# A minibinder against a GFA family protein

The target was a GFA family protein from Alphaproteobacteria, possibly a single domain of it.

Target sequence: MTELIHKASCMCGEIELEARGKPNYAEYCHCKTCQQSSGSSFMVWVVFDKDKVKITKGSLKLYASSSRLKRGFCATCGSNMSIHSEKCFDIPIGALEDPDKIEITQHIWVKRALKHVYLDDGLPKYDEGAPN

The starting design, a minibinder of 64 residues: GMSEEELLAEYRRRRRAEAERPLSDDDPDLEPGPTVVWSAGMSFEEEEEVMDRAWVEHLRRRQQ

Predicted complex (target, then binder):
Amino acid sequence: MTELIHKASCMCGEIELEARGKPNYAEYCHCKTCQQSSGSSFMVWVVFDKDKVKITKGSLKLYASSSRLKRGFCATCGSNMSIHSEKCFDIPIGALEDPDKIEITQHIWVKRALKHVYLDDGLPKYDEGAPN
Amino acid sequence: GMSEEELLAEYRRRRRAEAERPLSDDDPDLEPGPTVVWSAGMSFEEEEEVMDRAWVEHLRRRQQ
């Protein structure tokens, strides 16, 4: 069967990414650093294995927020484009060409969730990271 | 100060030690690092090498 290809781009179109196959999962992250980096109440990350994603156009700026995590963005327009760990390449759901195809399966870091955010949606909710 | 090879070994030691802890980017004790560029046509291995060198330079500056 044909392997799915997810396409993503920044606001100005200078960066394009492709991710192959089904994502491992997708999640709302309510942590403080996601709030700060996005300027939003939360981020929704679509999580892929690292070897499934490639940059097909342009260049990412990668900020090492720690020795374990890097946050990618477009230096021209400021769009958040990725978060990288040792094994995973996460793409913000809003950067995807077809975000409605993504099933979101959980909330993480709900201990930091802002009071205005409605959480009663039936999904699993974790105070910090999800259990392995 | 430390040589490039010694700084790289120190960076890799830090990364290994942090990898044994639960992943958390919402930890005020996490030490931020450098910014680099990753371009189309560059492999993950090439990007990791660029980041490793950037960390070495980042750590060298902090020795001074």

The binder's strand, Gly33 to Ser39, lay along a target strand, pairing backbones with the target's Leu60, Leu62 and Ala64. Its Trp38 rested on a largely hydrophobic patch formed by the target's Ile55, Leu62, His84 and Phe89. Binder helix 1 reached target Ser67 and Arg68, the connecting loop after it ran past target Trp109 and Arg112, and helix 2 flanked the paired strands.

All structures and binding outcomes here were predicted by a computer model, and none was measured. Each round made its replacements in the best design so far and was compared with that design.

## The connecting loop and the strand

Round 1 made Ser24→Asp/Ser39→Pro. Ser24 had leaned on target Trp109, and Ser39 had hydrogen-bonded to target Ser59. The modelled interaction got stronger, and both replacements were carried forward. Asp24 stayed against Trp109, while Pro39 gave up the hydrogen bond and made only faint contact. An acid may suit the neighbourhood of target Arg112, but neither replacement was tested alone.

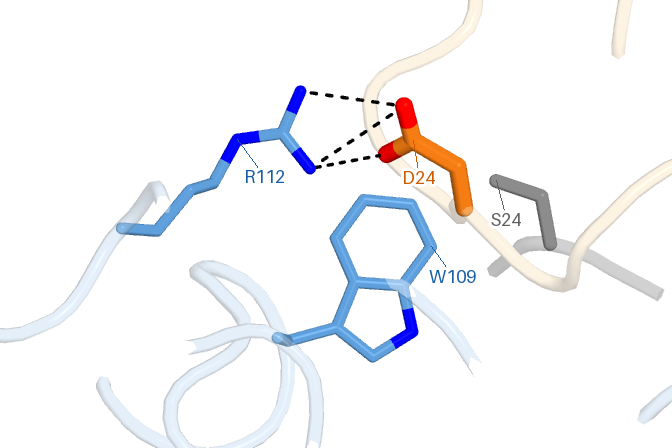
Ser24→Asp near target Trp109 and Arg112; in close-ups the old side chain is gray, the new one orange and the target's residues blue. The close-ups each come from a single predicted structure, whose polar contacts are dashed; the description keeps to bonds found in a majority of the models.

Round 2 tried Arg15→Met/Thr35→Arg. Arg15 had rested against target Ser67, and Thr35 against target Lys61, Leu62 and Tyr63. Predicted binding was far weaker, and the pair was dropped. The model could not place the binder reliably, leaving no new contacts to interpret. A long, positive side chain beside Lys61 may have disturbed the strand pairing, though losing Arg15 could also have mattered.

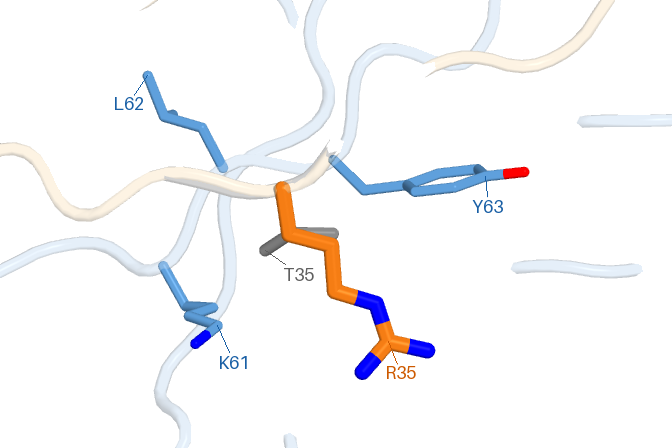
Thr35→Arg beside target Lys61, Leu62 and Tyr63.

In round 3 came Ala19→Ser/Leu23→Asp. Ala19 had only grazed target Arg68; Leu23 had lain against Arg68 and Leu69, with a backbone hydrogen bond to target Trp109. The pair was predicted to be harmless but brought no gain, so it was not kept. Ser19 remained peripheral, and Asp23 formed a salt bridge with Arg68. That perhaps just repaid the lost packing and backbone bonds, including one from binder Arg21 to Arg68.

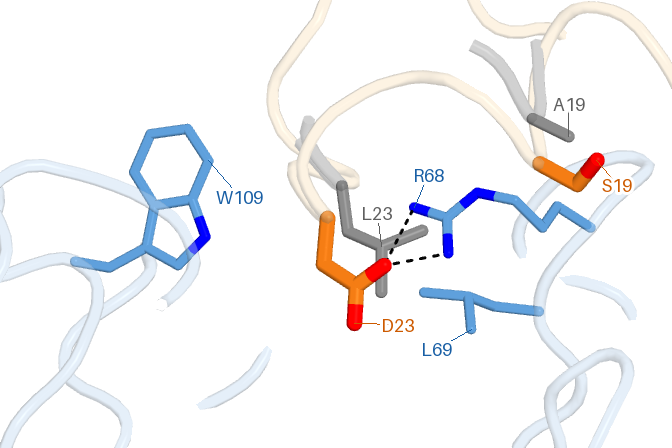
Leu23→Asp and Ala19→Ser with target Arg68, Leu69 and Trp109.

Round 4 combined Ala19→Glu/Pro39→Tyr, at positions that had scarcely met the target: Ala19 near Arg68, and Pro39 near Ile55, Gly58 and Ser59. This design came out behind in the prediction and was set aside. Tyr39 settled against Ser59 and Glu19 against Arg68, but Glu19 also approached target Glu86. Repulsion between the acids may have outweighed the added contact.

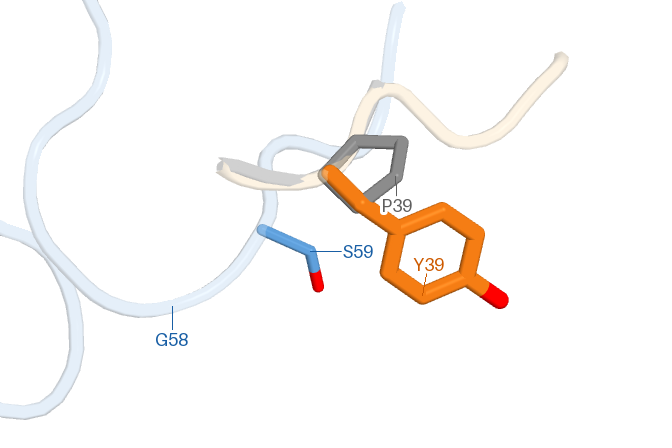
Pro39→Tyr next to target Gly58 and Ser59.

## Helix 1 and the loops on either side of the strand

Round 5 introduced Glu18→Leu/Leu23→Tyr. Glu18 had hydrogen-bonded to target Ser67 and met target Arg68 through both packing and a backbone bond; Leu23 still lay on Arg68 and Leu69. Predicted binding was essentially unchanged, and the best design so far stood. Leu18 kept the Arg68 contacts without the Ser67 bond, while Tyr23 packed as leucine had but lost the backbone bond to target Trp109. Neither bond appeared essential.

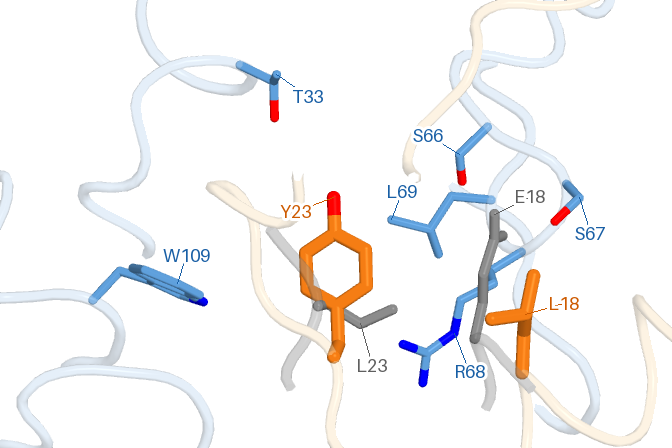
Leu23→Tyr and Glu18→Leu around target Ser67, Arg68, Leu69 and Trp109.

Round 6 made Arg15→Tyr/Ala40→Asp. Arg15 had touched target Ser67. Ala40, just beyond the binder's strand, had nestled against target Ile55 and Lys57 and paired its backbone with Gly58. The replacements were expected to reduce affinity sharply and were discarded. No dependable bound arrangement emerged. Pressing a carboxylate against Ile55 would plausibly cost it favorable contact with water, but Arg15 had changed too.

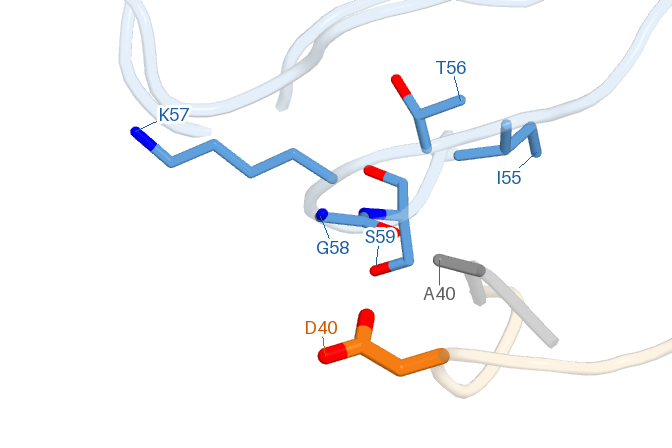
Ala40→Asp beside the target stretch from Ile55 to Ser59.

Round 7 tested Glu18→Leu/Leu23→Trp, again at the residues lying along target Ser67, Arg68 and Leu69. The prediction came out level, and neither was retained. Leu18 behaved as before, and Trp23 reached the same Arg68 and Leu69 as the smaller leucine. Binder Asp26 slipped off target Lys32, and Thr35 off target Tyr63. Position 23 seemed to accommodate bulk without benefiting from it.

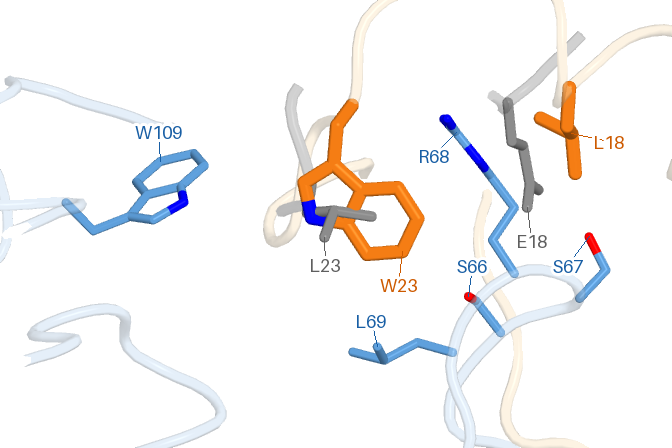
Leu23→Trp and Glu18→Leu near target Ser67, Arg68, Leu69 and Trp109.

For round 8 the replacements were Val37→Tyr/Ala40→Leu. Val37 had brushed target Ser59, Leu60 and Lys61, while Ala40 sat against target Ile55 and Lys57. The modelled interaction got weaker, so the pair was abandoned. Tyr37 reached target Lys61 and Ala75. Leu40 kept Ile55 and the backbone bond to Gly58 but exchanged Lys57 for Thr56. The site may fit alanine more closely than leucine, although the contacts did not clearly explain the loss.

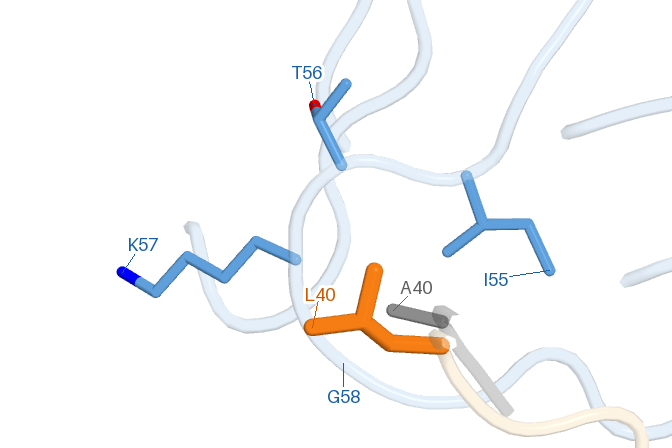
Ala40→Leu with target Ile55, Thr56, Lys57 and Gly58.

## The hydrophobic patch and its borders

Round 9 brought Asp25→Pro/Trp38→Phe. Asp25 had hydrogen-bonded to target Thr33 and Ser65 and formed a salt bridge with target Arg71. Trp38 had covered target Ile55, Leu60, Leu62, His84 and Phe89. The pair was expected to enhance affinity and became part of the best design so far. Pro25 packed against target Cys31 and Trp109, with its backbone bonded to Thr33. Phe38 held the patch apart from Phe89, which binder Phe44 now touched. Proline may have stiffened the loop and the smaller ring may have let helix 2 settle, but their contributions were not separated.

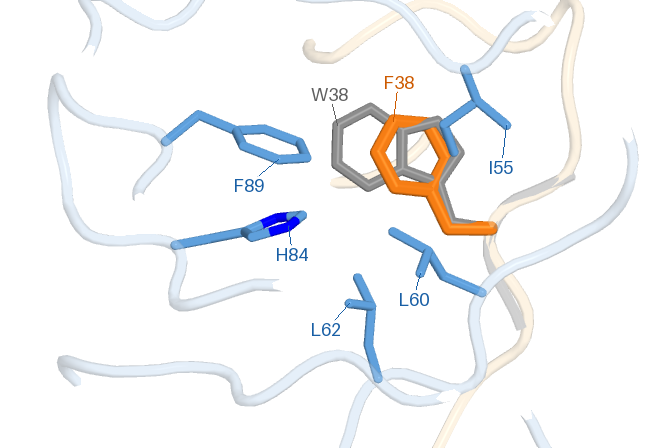
Trp38→Phe among target Ile55, Leu60, Leu62, His84 and Phe89.

Round 10 tried Arg14→Leu/Pro39→Ser. Arg14 had no lasting contact with the target, and Pro39 had only skimmed target Ile55, Gly58 and Ser59. The modelled interaction held steady, and the pair was not adopted. Leu14 likewise found no stable partner, while Ser39 restored the hydrogen bond to Ser59. That bond seemed worth little, perhaps because water can satisfy an exposed serine just as well.

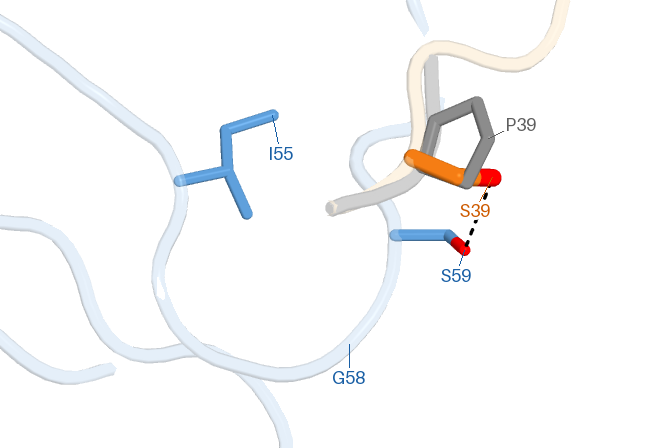
Pro39→Ser near target Ile55, Gly58 and Ser59.

Round 11 paired Leu23→Arg/Thr35→Ser. Leu23 had rested on target Arg68 and Leu69, and Thr35 on target Lys61, Leu62 and Tyr63. The design came out neither ahead nor behind in the prediction and was left aside. Arg23 put a positive charge near Arg68, and Ser35 retained only Lys61. Binder Glu18 gained hydrogen bonds to target Ser66 and the Ser67 backbone, possibly compensating.

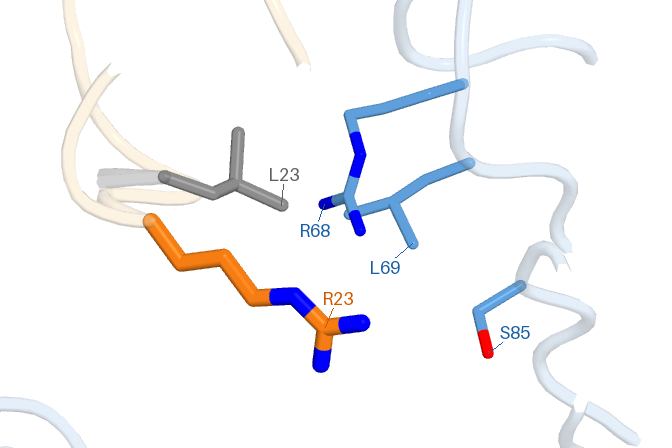
Leu23→Arg near target Arg68, Leu69 and Ser85.

Round 12 changed helix 2 with Phe44→Met/Glu47→Ser. Phe44 had touched target Lys50 and Phe89; Glu47 had lain against target Leu62 and Lys70, forming a salt bridge with the latter. These replacements were predicted to be harmless, though no improvement, and were not kept. Met44 still met Phe89, suggesting that another hydrophobic side chain could serve. Ser47 lost the salt bridge, but binder Glu48 formed one with Lys50, which may have offset it.

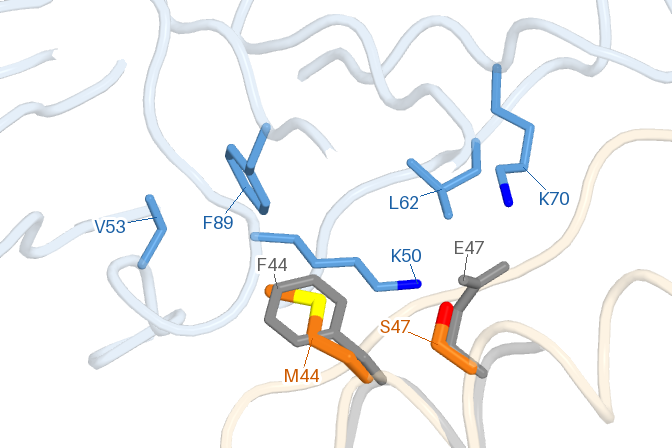
Phe44→Met and Glu47→Ser with target Lys50, Leu62, Lys70 and Phe89.

Round 13 made Phe38→Arg/Glu48→Asp. Phe38 had covered target Ile55, Leu60, Leu62 and His84, whereas Glu48 had no persistent partner. Predicted binding stayed about the same, and the best design so far remained. Arg38 kept Ile55, Leu62 and the backbone bond to Leu60, and Asp48 gained a salt bridge to target Lys70. Arginine's long aliphatic stem may have partly stood in for the ring, or the new bridge may have masked a loss.

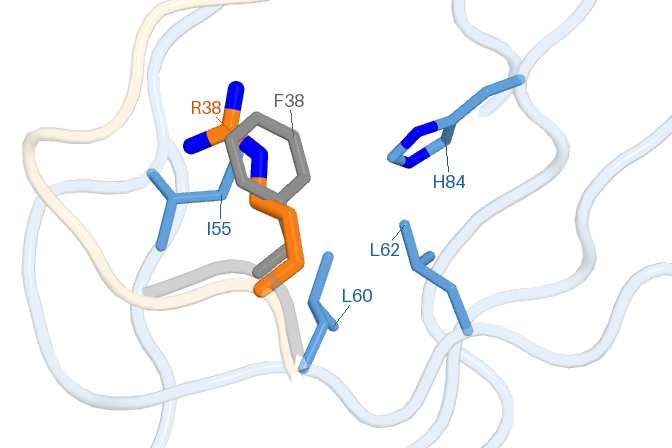
Phe38→Arg against target Ile55, Leu60, Leu62 and His84.

Round 14 tested Ala19→Val/Phe38→Leu. Ala19 had been at the fringe of target Arg68, and Phe38 on the hydrophobic patch. The modelled interaction got much weaker, and both were rejected. Val19 packed against Arg68. Leu38 kept target Ile55 and Leu62 but no longer packed on Leu60 or His84, and binder Phe44 left target Phe89. Leucine may have underfilled the patch. However, Arg38 had lost the same packing partners without this penalty, and valine, a poor helix former, could share responsibility.

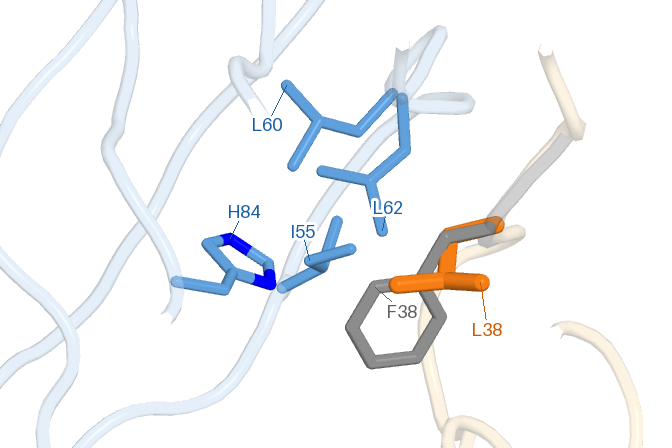
Phe38→Leu facing target Ile55, Leu60, Leu62 and His84.

## Around the target's Ser67, Phe89 and Ile55

Round 15 combined Arg14→Leu/Leu23→Asp. Arg14 still lacked a regular target partner, and Leu23 lay on target Arg68 and Leu69. Predicted binding was stronger, and both replacements were carried forward. Leu14 now touched target Ser67, while Asp23 only grazed Arg68 and Trp109. Binder Glu18 gained a bond to the Ser67 backbone and packed against Arg68, suggesting a better seated helix 1. Each replacement had appeared in a neutral round, so the gain may have depended on their combination or on the replacements now surrounding them.

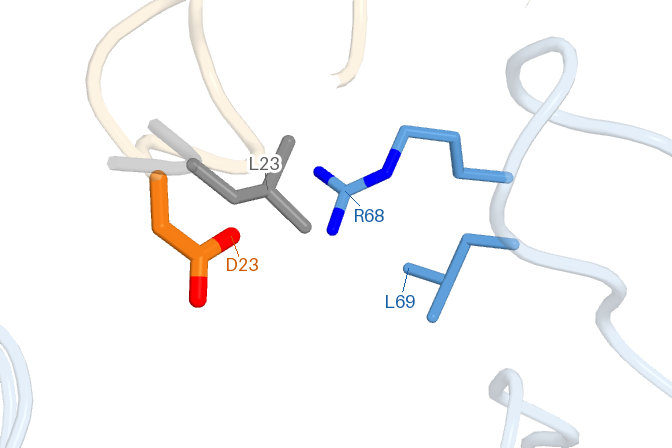
Leu23→Asp beside target Arg68 and Leu69.

Round 16 introduced Arg15→Asn/Phe38→Glu. Arg15 had leaned on target Ser67, and Phe38 on target Ile55, Leu60, Leu62 and His84. The design came out far behind in the prediction and went no further. Asn15 kept Ser67, although binder Leu14 lost it, and Glu38 packed only on Ile55 and Leu62. A carboxylate, with less reach than arginine to escape into water, probably suited the patch poorly. Asparagine might also have weakened helix 1.

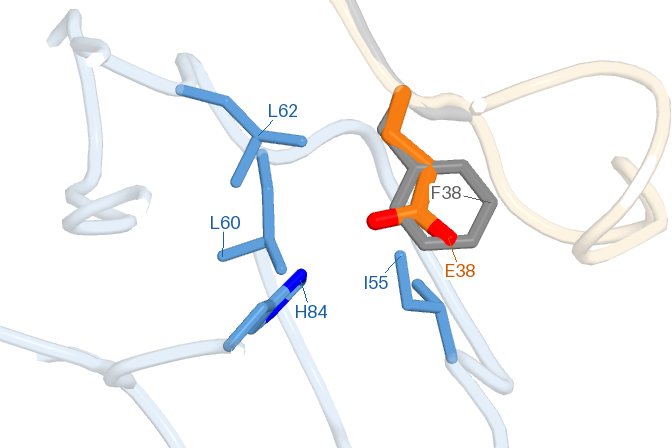
Phe38→Glu with target Ile55, Leu60, Leu62 and His84.

Round 17 tried Phe44→Glu/Glu48→Tyr. Phe44 had packed against target Lys50 and Phe89, while Glu48 hovered near target Lys50 and Lys70. The pair was predicted to be very harmful and was dropped. Glu44 hardly reached Lys50, and Tyr48 hardly reached target Glu86. Binder Glu47 lost its packing on target Leu62 and Lys70, and Met51 left target Ala64. Helix 2 apparently loosened, perhaps because glutamate, unlike methionine, could not cover Phe89.

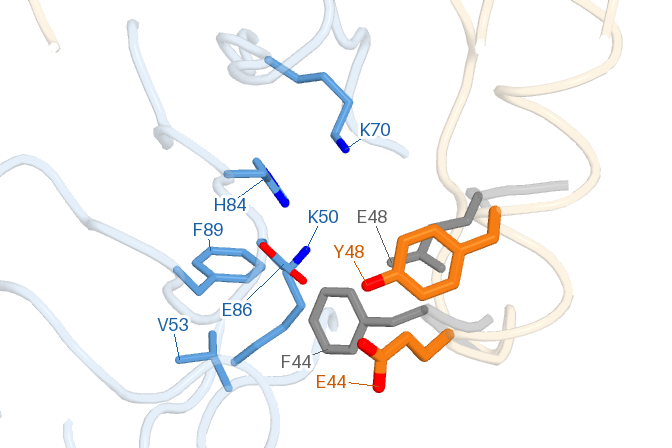
Phe44→Glu and Glu48→Tyr near target Lys50, Lys70, Glu86 and Phe89.

Round 18 made Glu18→Gly/Ala40→Glu. Glu18 had hydrogen-bonded to target Ser67 and rested on Arg68; Ala40 had touched target Ile55 and Lys57. Predicted binding was much weaker, so neither was taken up. Gly18 offered only a backbone bond to Arg68. Glu40 kept alanine's contacts and added target Thr56, but formed no salt bridge with Lys57. Glycine may have destabilized helix 1, and an acid beside Ile55 may have added to the cost.

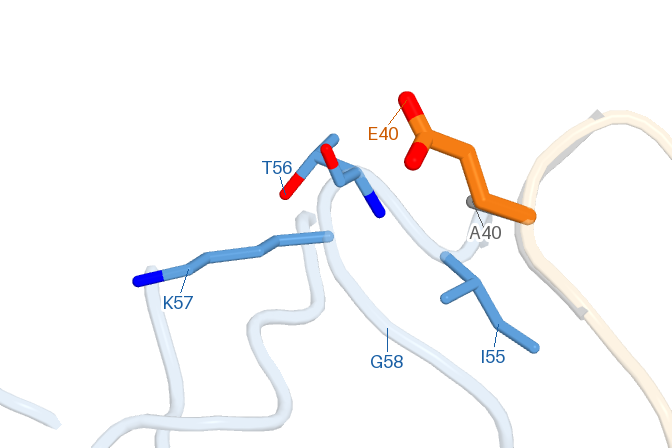
Ala40→Glu alongside target Ile55, Thr56, Lys57 and Gly58.

Round 19 tested Phe38→Trp/Ala40→Gly. Phe38 had occupied the hydrophobic patch, and Ala40 its edge at target Ile55 and Lys57. The pair was expected to reduce affinity and was not kept. Trp38 again reached target Phe89, while Gly40 retained only the backbone bond to target Gly58. Losing alanine's methyl group probably cost useful packing, though the return to tryptophan may also have counted.

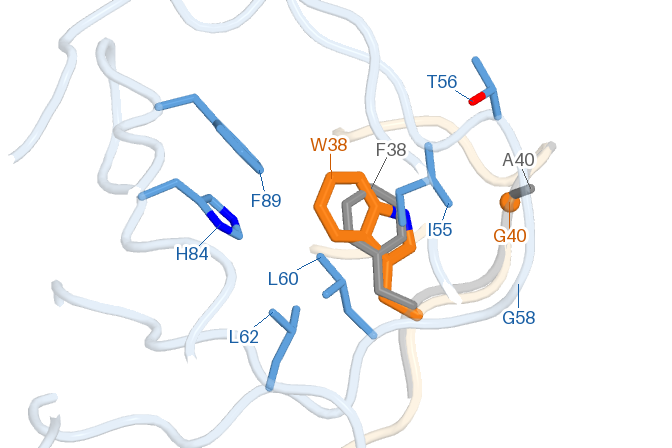
Phe38→Trp and Ala40→Gly with target Ile55, Gly58, Leu62, His84 and Phe89.

## The assembled interface

The best design overall came from round 15 and carried Arg14→Leu/Leu23→Asp/Ser24→Asp/Asp25→Pro/Trp38→Phe/Ser39→Pro. Its predicted binding was far stronger than the starting design's, and the model was confident about the interface.

Final sequence: GMSEEELLAEYRRLRRAEAERPDDPDDPDLEPGPTVVFPAGMSFEEEEEVMDRAWVEHLRRRQQ

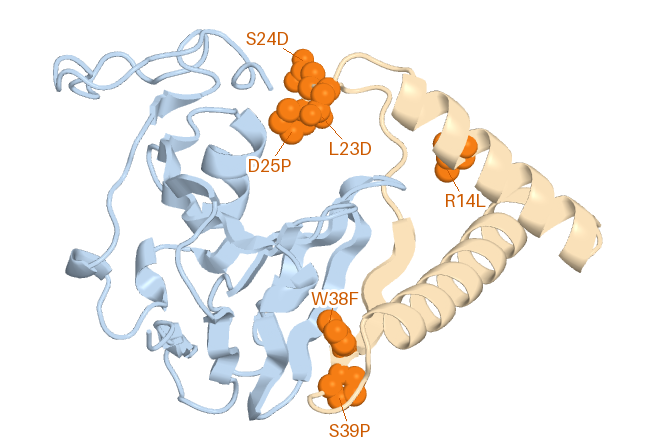
The whole final complex, with the target pale blue, the binder pale orange and side chains that differ from the start as orange spheres.

The predictions favor a binder strand whose backbone pairs with the target from Gly58 to Ala64. They favor phenylalanine at binder position 38, over target Ile55, Leu60, Leu62 and His84, although arginine was tolerated alongside Asp48. Position 40 appears to need alanine, since every design that altered it came out behind. Position 44 suits phenylalanine or methionine against target Phe89, with binder Glu47, Met51 and Trp55 completing the helix 2 face.

In the connecting loop, the favored arrangement has Pro25 against target Cys31 and Trp109, flanked by Asp24 and Asp26, both forming salt bridges with target Arg112. On helix 1, Leu14, Arg15 and Glu18 gather around target Ser67. Position 23 accepts varied side chains, with aspartate favored alongside Leu14, and position 39 accepts proline or serine.

The predictions argue against acids at binder positions 38, 40 and 44, leucine at 38, arginine at 35, glycine at 18 and replacing Arg15. Each warning rests on paired replacements, so individual responsibility remains an inference.